The target is the Lamin Tail Domain from Hymenobacter.

Target sequence: MGIKIKHELGLSITSVENEKDNEEKVEKIFVKASRNVNLGDYLIYDATFDDDEGLSNRGRHVYRFPKCELAEGQRAVLRIEEGVRSPIPVTFGGKPGFRFYWGRKGPVINNGGDKLTLVEIKGSSVHTA

Starting minibinder: MKIRLKEDLIFMKEPEDFFDNKDESIYRGFPFVDENNKLVLIIFYNPKEGTFEIAVPNSSFELSDEDIKEFFEIVLERVKKDR

Computed backbone of the complex, before any changes:
Amino acid sequence: MGIKIKHELGLSITSVENEKDNEEKVEKIFVKASRNVNLGDYLIYDATFDDDEGLSNRGRHVYRFPKCELAEGQRAVLRIEEGVRSPIPVTFGGKPGFRFYWGRKGPVINNGGDKLTLVEIKGSSVHTA
Amino acid sequence: MKIRLKEDLIFMKEPEDFFDNKDESIYRGFPFVDENNKLVLIIFYNPKEGTFEIAVPNSSFELSDEDIKEFFEIVLERVKKDR
């Protein structure tokens, strides 16, 4: 007996900006909702540090969004810098959206977003006796 | 499809990290990848609750019962080594 999994996310990474793209010199990850979602159900898995150097036992590979409802078509930006954990309301082309901070200093992305994967947490519980 | 554990992710901390305004969730993450290193799923383990959650990317795949059993056996063995 097997399980078939077909899963389509309600959120996507639309672009990644290197520090060269702005005067602030801050790496940015832009996301957009394709349906109403709670960002708290999403995280970004970063496989950029695939080599063994200094990567074990750290959460630097993962960013979890806080609870934040994002309507279909709304966008958000994640800034790779220190900042607050709460979503900050902003606009994208005059439309409401949110800004987030990774909360850590230092690069997470070297060559763009091809090693960044959005994943959705699907709730299920298994207790071991 | 051949699926393997890629790495152990530890992104949850002890309760004292909670007071330092760090991530409040306590999870171990176990990403499984296919033969092309594409992510299939991540199994998360919450040691405080003793529960598992599955995180998935955009995908369409089929898992056999043997695959599922193997994934959880790997995860359970790794969490028993958590010191």

Every structure and every effect on binding here is computed, not measured.

Given the binder edits Glu7 to Asp, Asn21 to Gln, Val56 to Lys and Ile68 to Val, we would expect diminished binding. Originally, Glu7 hydrogen-bonds to the target's Tyr45 and His61, and Val56 rests against its His7 and Lys122. This mutant cannot be placed reliably, but putting one lysine beside another may be costly.

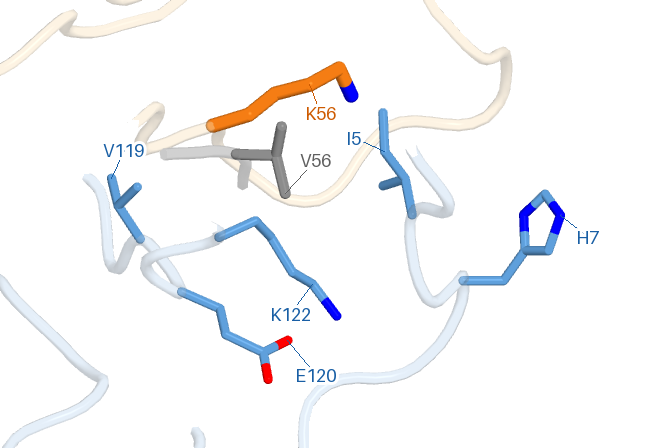
Binder Val56 to Lys near target His7 and Lys122, with the old side chain gray, the new one orange and the target's residues blue. Throughout, dashed lines are the polar contacts of just the one model drawn; some don't hold up in repeat predictions, and the text doesn't count them.

Under Leu63 to Val, predicted affinity holds steady. This loop residue bonds to the target's Ile3 backbone to backbone, which valine does too. The starting sequence remains our working design.

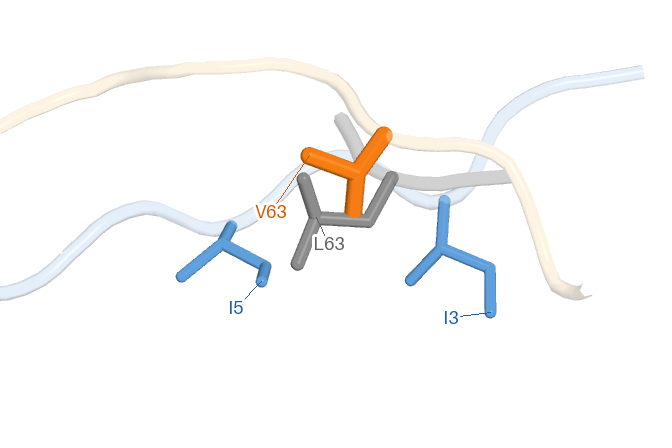
Binder Leu63 to Val, beside target Ile3 and Ile5.

As a result of Ile10 to Val, Phe11 to Met, Glu49 to Gln and Ala55 to Leu, computed affinity decreases. The first three positions only graze the target, whereas Ala55 nestles against its Val119 and Ile121. Leucine may crowd that spot, though the mutant's placement is uncertain.

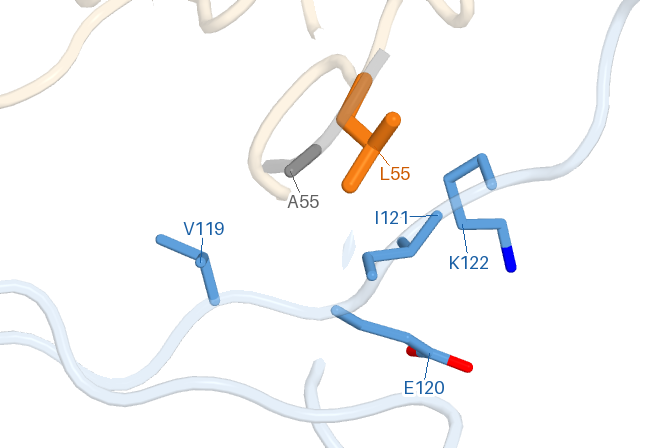
Binder Ala55 to Leu, overlaid on the earlier pose by target Val119 and Ile121.

On this prediction, Lys6 to Tyr, Tyr27 to Lys, Leu63 to Trp and Asp65 to Trp would make binding weaker. Leu63 and Asp65 make backbone bonds to the target's Ile3 and Met1. Two tryptophans might be awkward there, but we have no dependable structure to check.

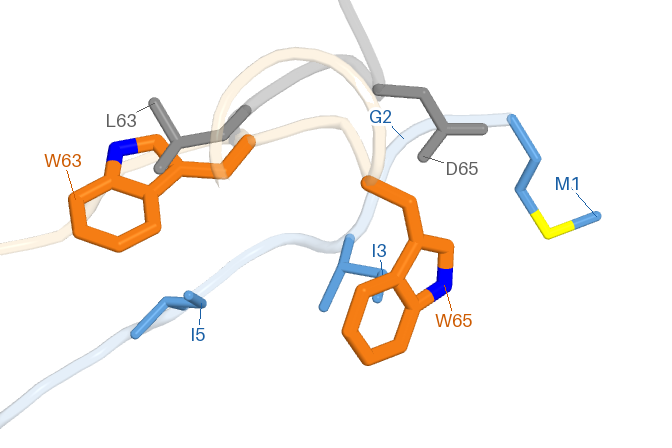
Binder Leu63 to Trp and Asp65 to Trp, near target Met1 and Ile3.

Here's my read on Pro31 to Glu: probably a gain in predicted affinity. Proline, in the binder's fourth strand, lies against the target's Tyr45. Glutamate keeps that contact and adds a hydrogen bond, plausibly a good match for a ring carrying a hydroxyl. The binder also shifts, bringing its Phe11 against the target's Tyr45, Arg60 and His61. This mutant becomes the working design.

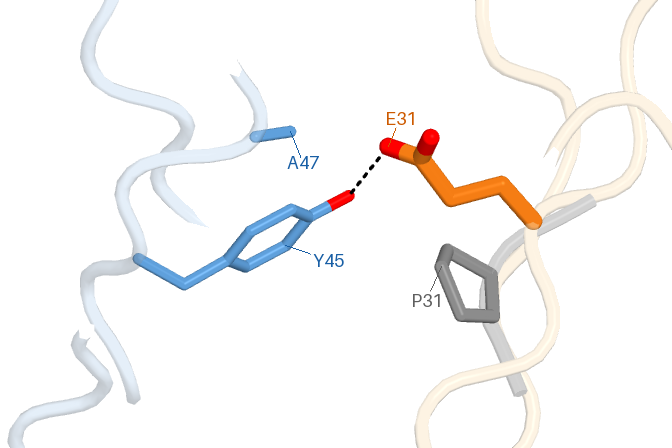
Binder Pro31 to Glu, beside target Tyr45 and Ala47.

Given Asp8 to Gly, Met12 to Glu, Ile54 to Val and Arg83 to Gln, we would expect essentially unaltered binding. Valine preserves the sixth strand's backbone bonds to the target's Lys122 and Gly123. Binder position 12 gives up its backbone bond to the target's Arg60, with no evident net cost. We keep none of these edits.

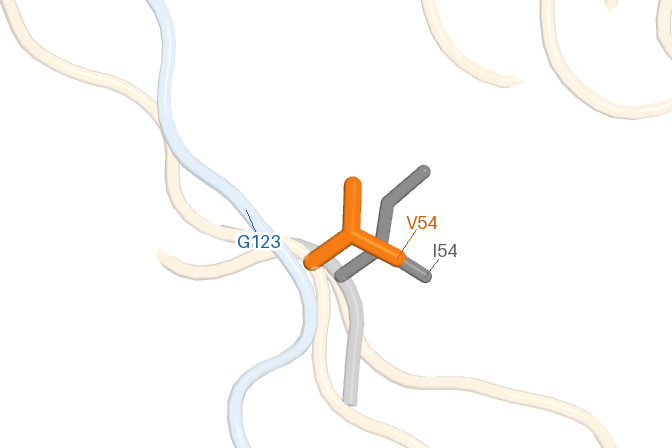
Binder Ile54 to Val, beside target Gly123.

Under Glu31 to Trp, Gly50 to His, Ile54 to His and Ser59 to His, modelled affinity goes down sharply, and no reliable pose emerges. Tryptophan removes the carboxylate that bonds to the target's Tyr45. The histidines all land where the two backbones pair, so several anchors may be disturbed at once.

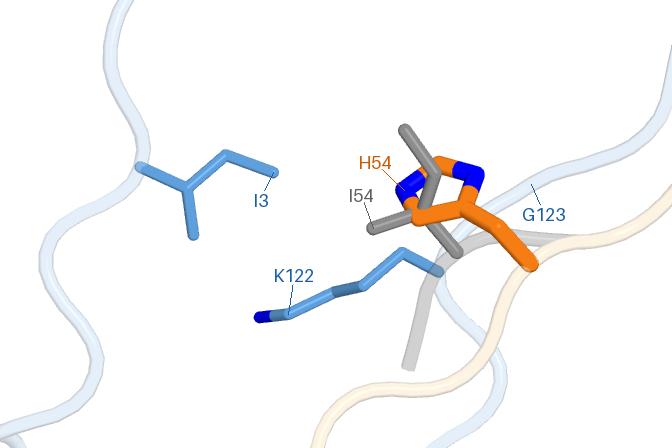
Binder Ile54 to His, near target Lys122 and Gly123.

As a result of Glu7 to Leu, Ser59 to Leu, Glu62 to Gln and Asp82 to Asn, predicted affinity decreases. Binder positions 59 and 62 keep their contacts, and 82 still has none. The new Leu7 brushes the target's Asp52, Glu53 and Arg60, perhaps poor company for a greasy side chain, and the binder's Phe11 leaves the target's His61. Neither clearly explains the loss.

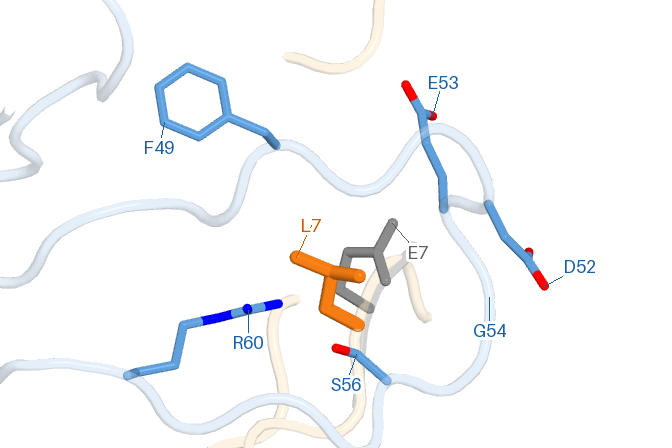
Binder Glu7 to Leu, near target Asp52, Glu53 and Arg60.

On this prediction, Glu31 to Gln, Glu53 to Ala, Val56 to Gln and Glu62 to Val would make binding much weaker. Three acids disappear, including Glu53, which forms a salt bridge with the target's Arg64. Lost charge pairing is a reasonable suspect, but without a trustworthy pose I can't divide the blame.

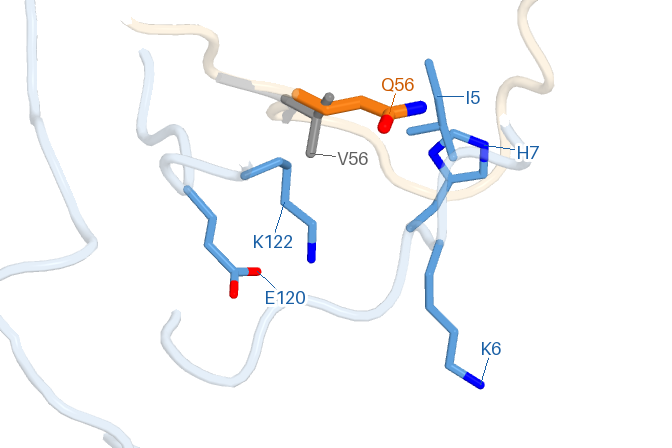
Binder Val56 to Gln, overlaid on the earlier pose by target His7 and Lys122.

My read on Asp8 to Glu, Leu9 to Phe, Val56 to Thr and Leu63 to Met: probably no real difference in computed affinity. Phenylalanine takes over leucine's contacts with the target's Tyr45 and Arg60. Threonine, shaped much like valine, retains the backbone bond to the target's Glu120. The working design still carries only Pro31 to Glu.

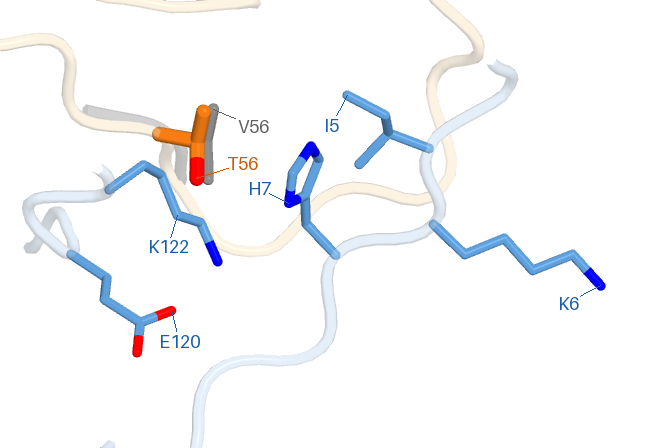
Binder Val56 to Thr, beside target His7, Glu120 and Lys122.

Given Phe19 to Tyr, Thr51 to Leu, Ser60 to Lys and Phe61 to Tyr, we would expect greatly improved binding. Phe19, in the third strand, has no lasting contact. Tyr19 lies against the target's Gly59 and makes backbone bonds with its Arg60 and Val62. The binder repositions, and that same arginine gains a salt bridge to binder Glu16 and a backbone bond to binder Asp17.

The other three edited residues touch only lightly. That points to the newly engaged strand, although this mutant cannot credit any single edit. All four enter the working design.

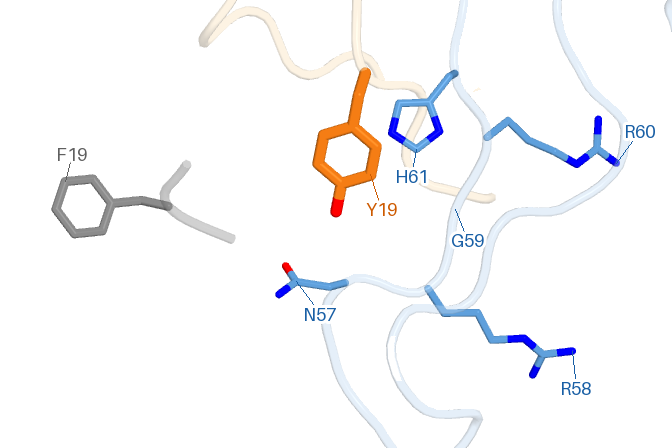
Binder Phe19 to Tyr near target Gly59 and Arg60, with the old binder overlaid on the new pose.

Under Phe18 to Tyr, Phe44 to His, Tyr45 to Phe and Phe52 to Gln, all in the binder, predicted affinity goes down steeply. Phe18 and Phe44 both press on the target's own Tyr45, Phe44 also meets its Leu43, and Phe52 lies against its His127. More polar replacements probably weaken this packing, though the mutant's pose is unresolved.

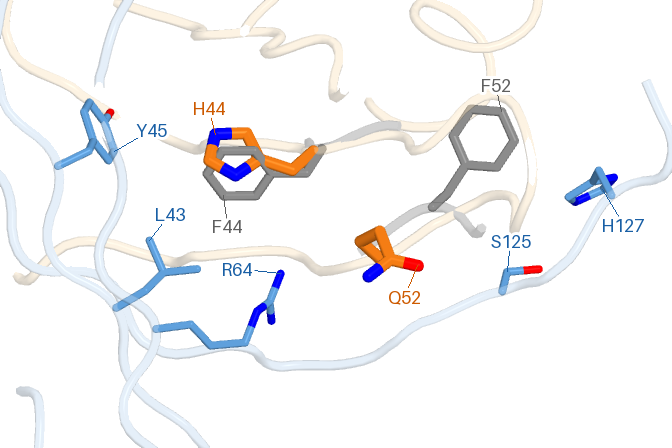
Binder Phe52 to Gln and Phe44 to His, overlaid on the earlier pose by target Leu43, Tyr45 and His127.

As a result of Asp17 to Thr, Glu31 to Ile, Ala55 to Lys and Tyr61 to Val, computed affinity decreases greatly. Isoleucine cannot reproduce Glu31's hydrogen bond to the target's Tyr45, or the salt bridge it now makes with the target's Arg60. Lysine brings bulk and charge to alanine's hydrophobic seat. Either could matter, and no convincing pose settles it.

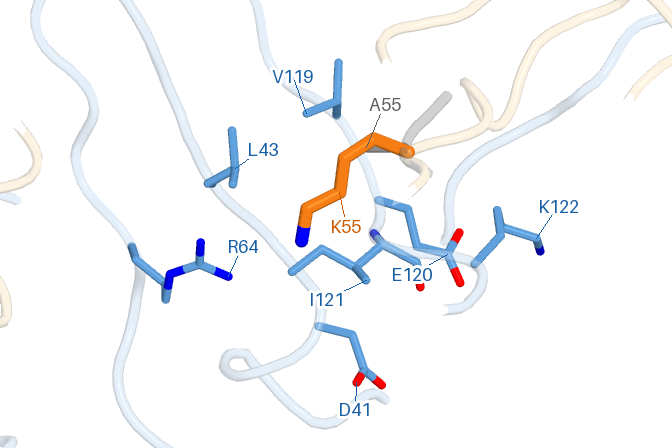
Binder Ala55 to Lys, overlaid on the earlier pose by target Val119 and Ile121.

On this prediction, Tyr19 to Glu would make binding weaker. Glutamate finds no stable contact, the binder shifts, and its Glu16 and Asp17 both let go of the target's Arg60. Because this edit stands alone, I infer that the tyrosine side chain helps seat the strand, even though the hydrogen bonds at this position come from backbone.

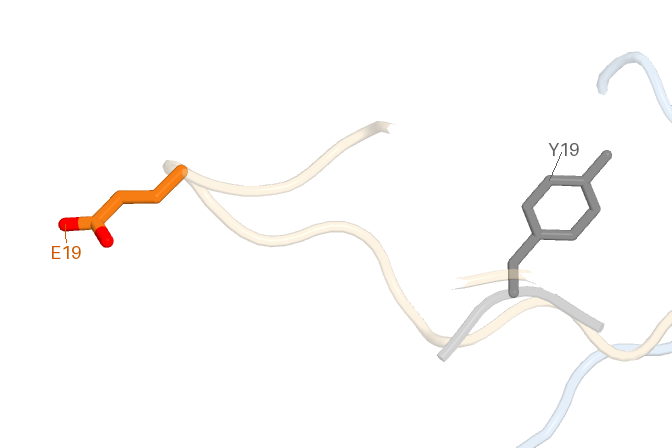
Binder Tyr19 to Glu, with the old binder overlaid on the new pose.

Here's my read on Phe44 to Tyr, Ile54 to Val, Ala55 to Leu and Glu62 to Ser: probably a large loss in modelled affinity. The binder moves. Its position 44 stops packing against the target's Leu43 and Tyr45, 54 loses its backbone bonds, 55 keeps only glancing contacts, and 62 leaves the target's Ile5. Since an earlier mutant tolerates Val54, I suspect the added bulk at 44 or 55.

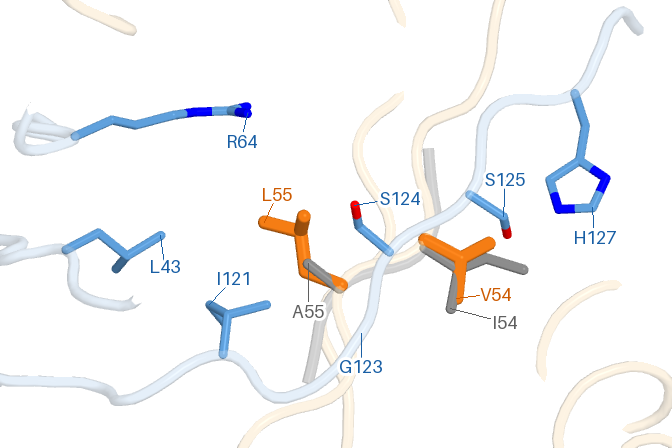
Binder Ala55 to Leu and Ile54 to Val near target Ile121 and Gly123, with the old binder overlaid on the new pose.

Given Glu16 to Leu, we would expect binding that is about unaltered. A salt bridge to the target's Arg60 gives way to packing against its Arg58 and Arg60, while binder Asp20 loses its bridge to the target's Arg64. Arginine's long hydrocarbon stem may offer some compensation. The working design keeps Glu16.

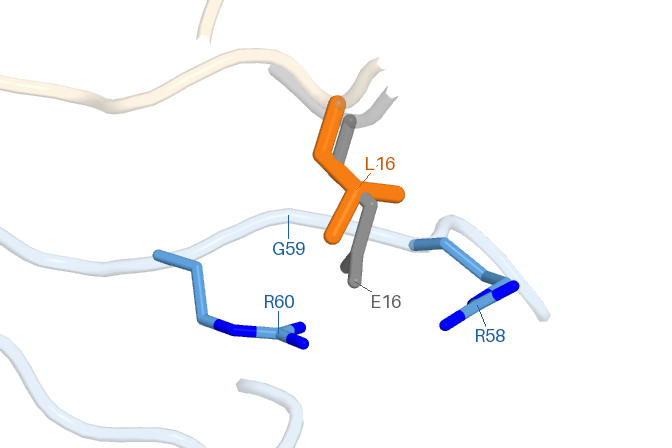
Binder Glu16 to Leu, beside target Arg58 and Arg60.

The best design overall, predicted to bind far better than the start, carries Phe19 to Tyr, Pro31 to Glu, Thr51 to Leu, Ser60 to Lys and Phe61 to Tyr.

Final sequence: MKIRLKEDLIFMKEPEDFYDNKDESIYRGFEFVDENNKLVLIIFYNPKEGLFEIAVPNSKYELSDEDIKEFFEIVLERVKKDR

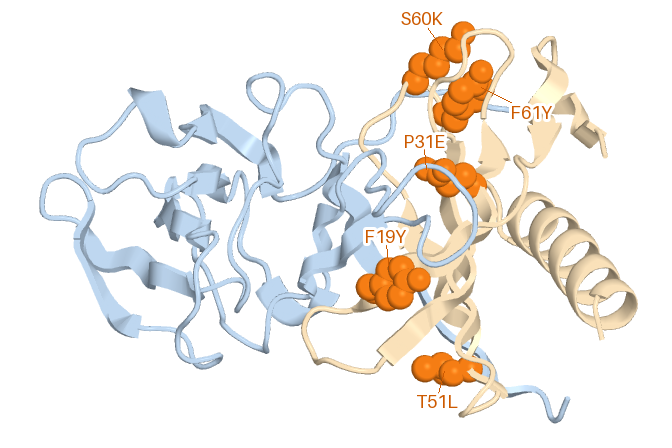
The final complex, with the target pale blue, the binder pale orange and side chains that differ from the start as orange spheres.

So what does this target want? The predictions favor backbone pairing in two places: the binder's sixth strand along target Glu120 to His127, and its third strand along target Arg60 to Val62. On those binder strands, they favor tyrosine at 19, a small alanine at 55, and compact branched residues at 54 and 56, where valine and threonine, respectively, are tolerated.

They also favor binder Phe18 and Phe44 around the target's Tyr45, with Glu31 hydrogen-bonding to it, and binder Phe52 against the target's His127. Acids at binder positions 20, 31 and 53 complement the target's Arg60 and Arg64, though the acid at 16 is replaceable.

The predictions argue against glutamate at binder position 19. More tentatively, because these edits come in groups, they argue against bulk at 55, long polar side chains at 56, polar replacements for the packing phenylalanines, and giving up Glu31.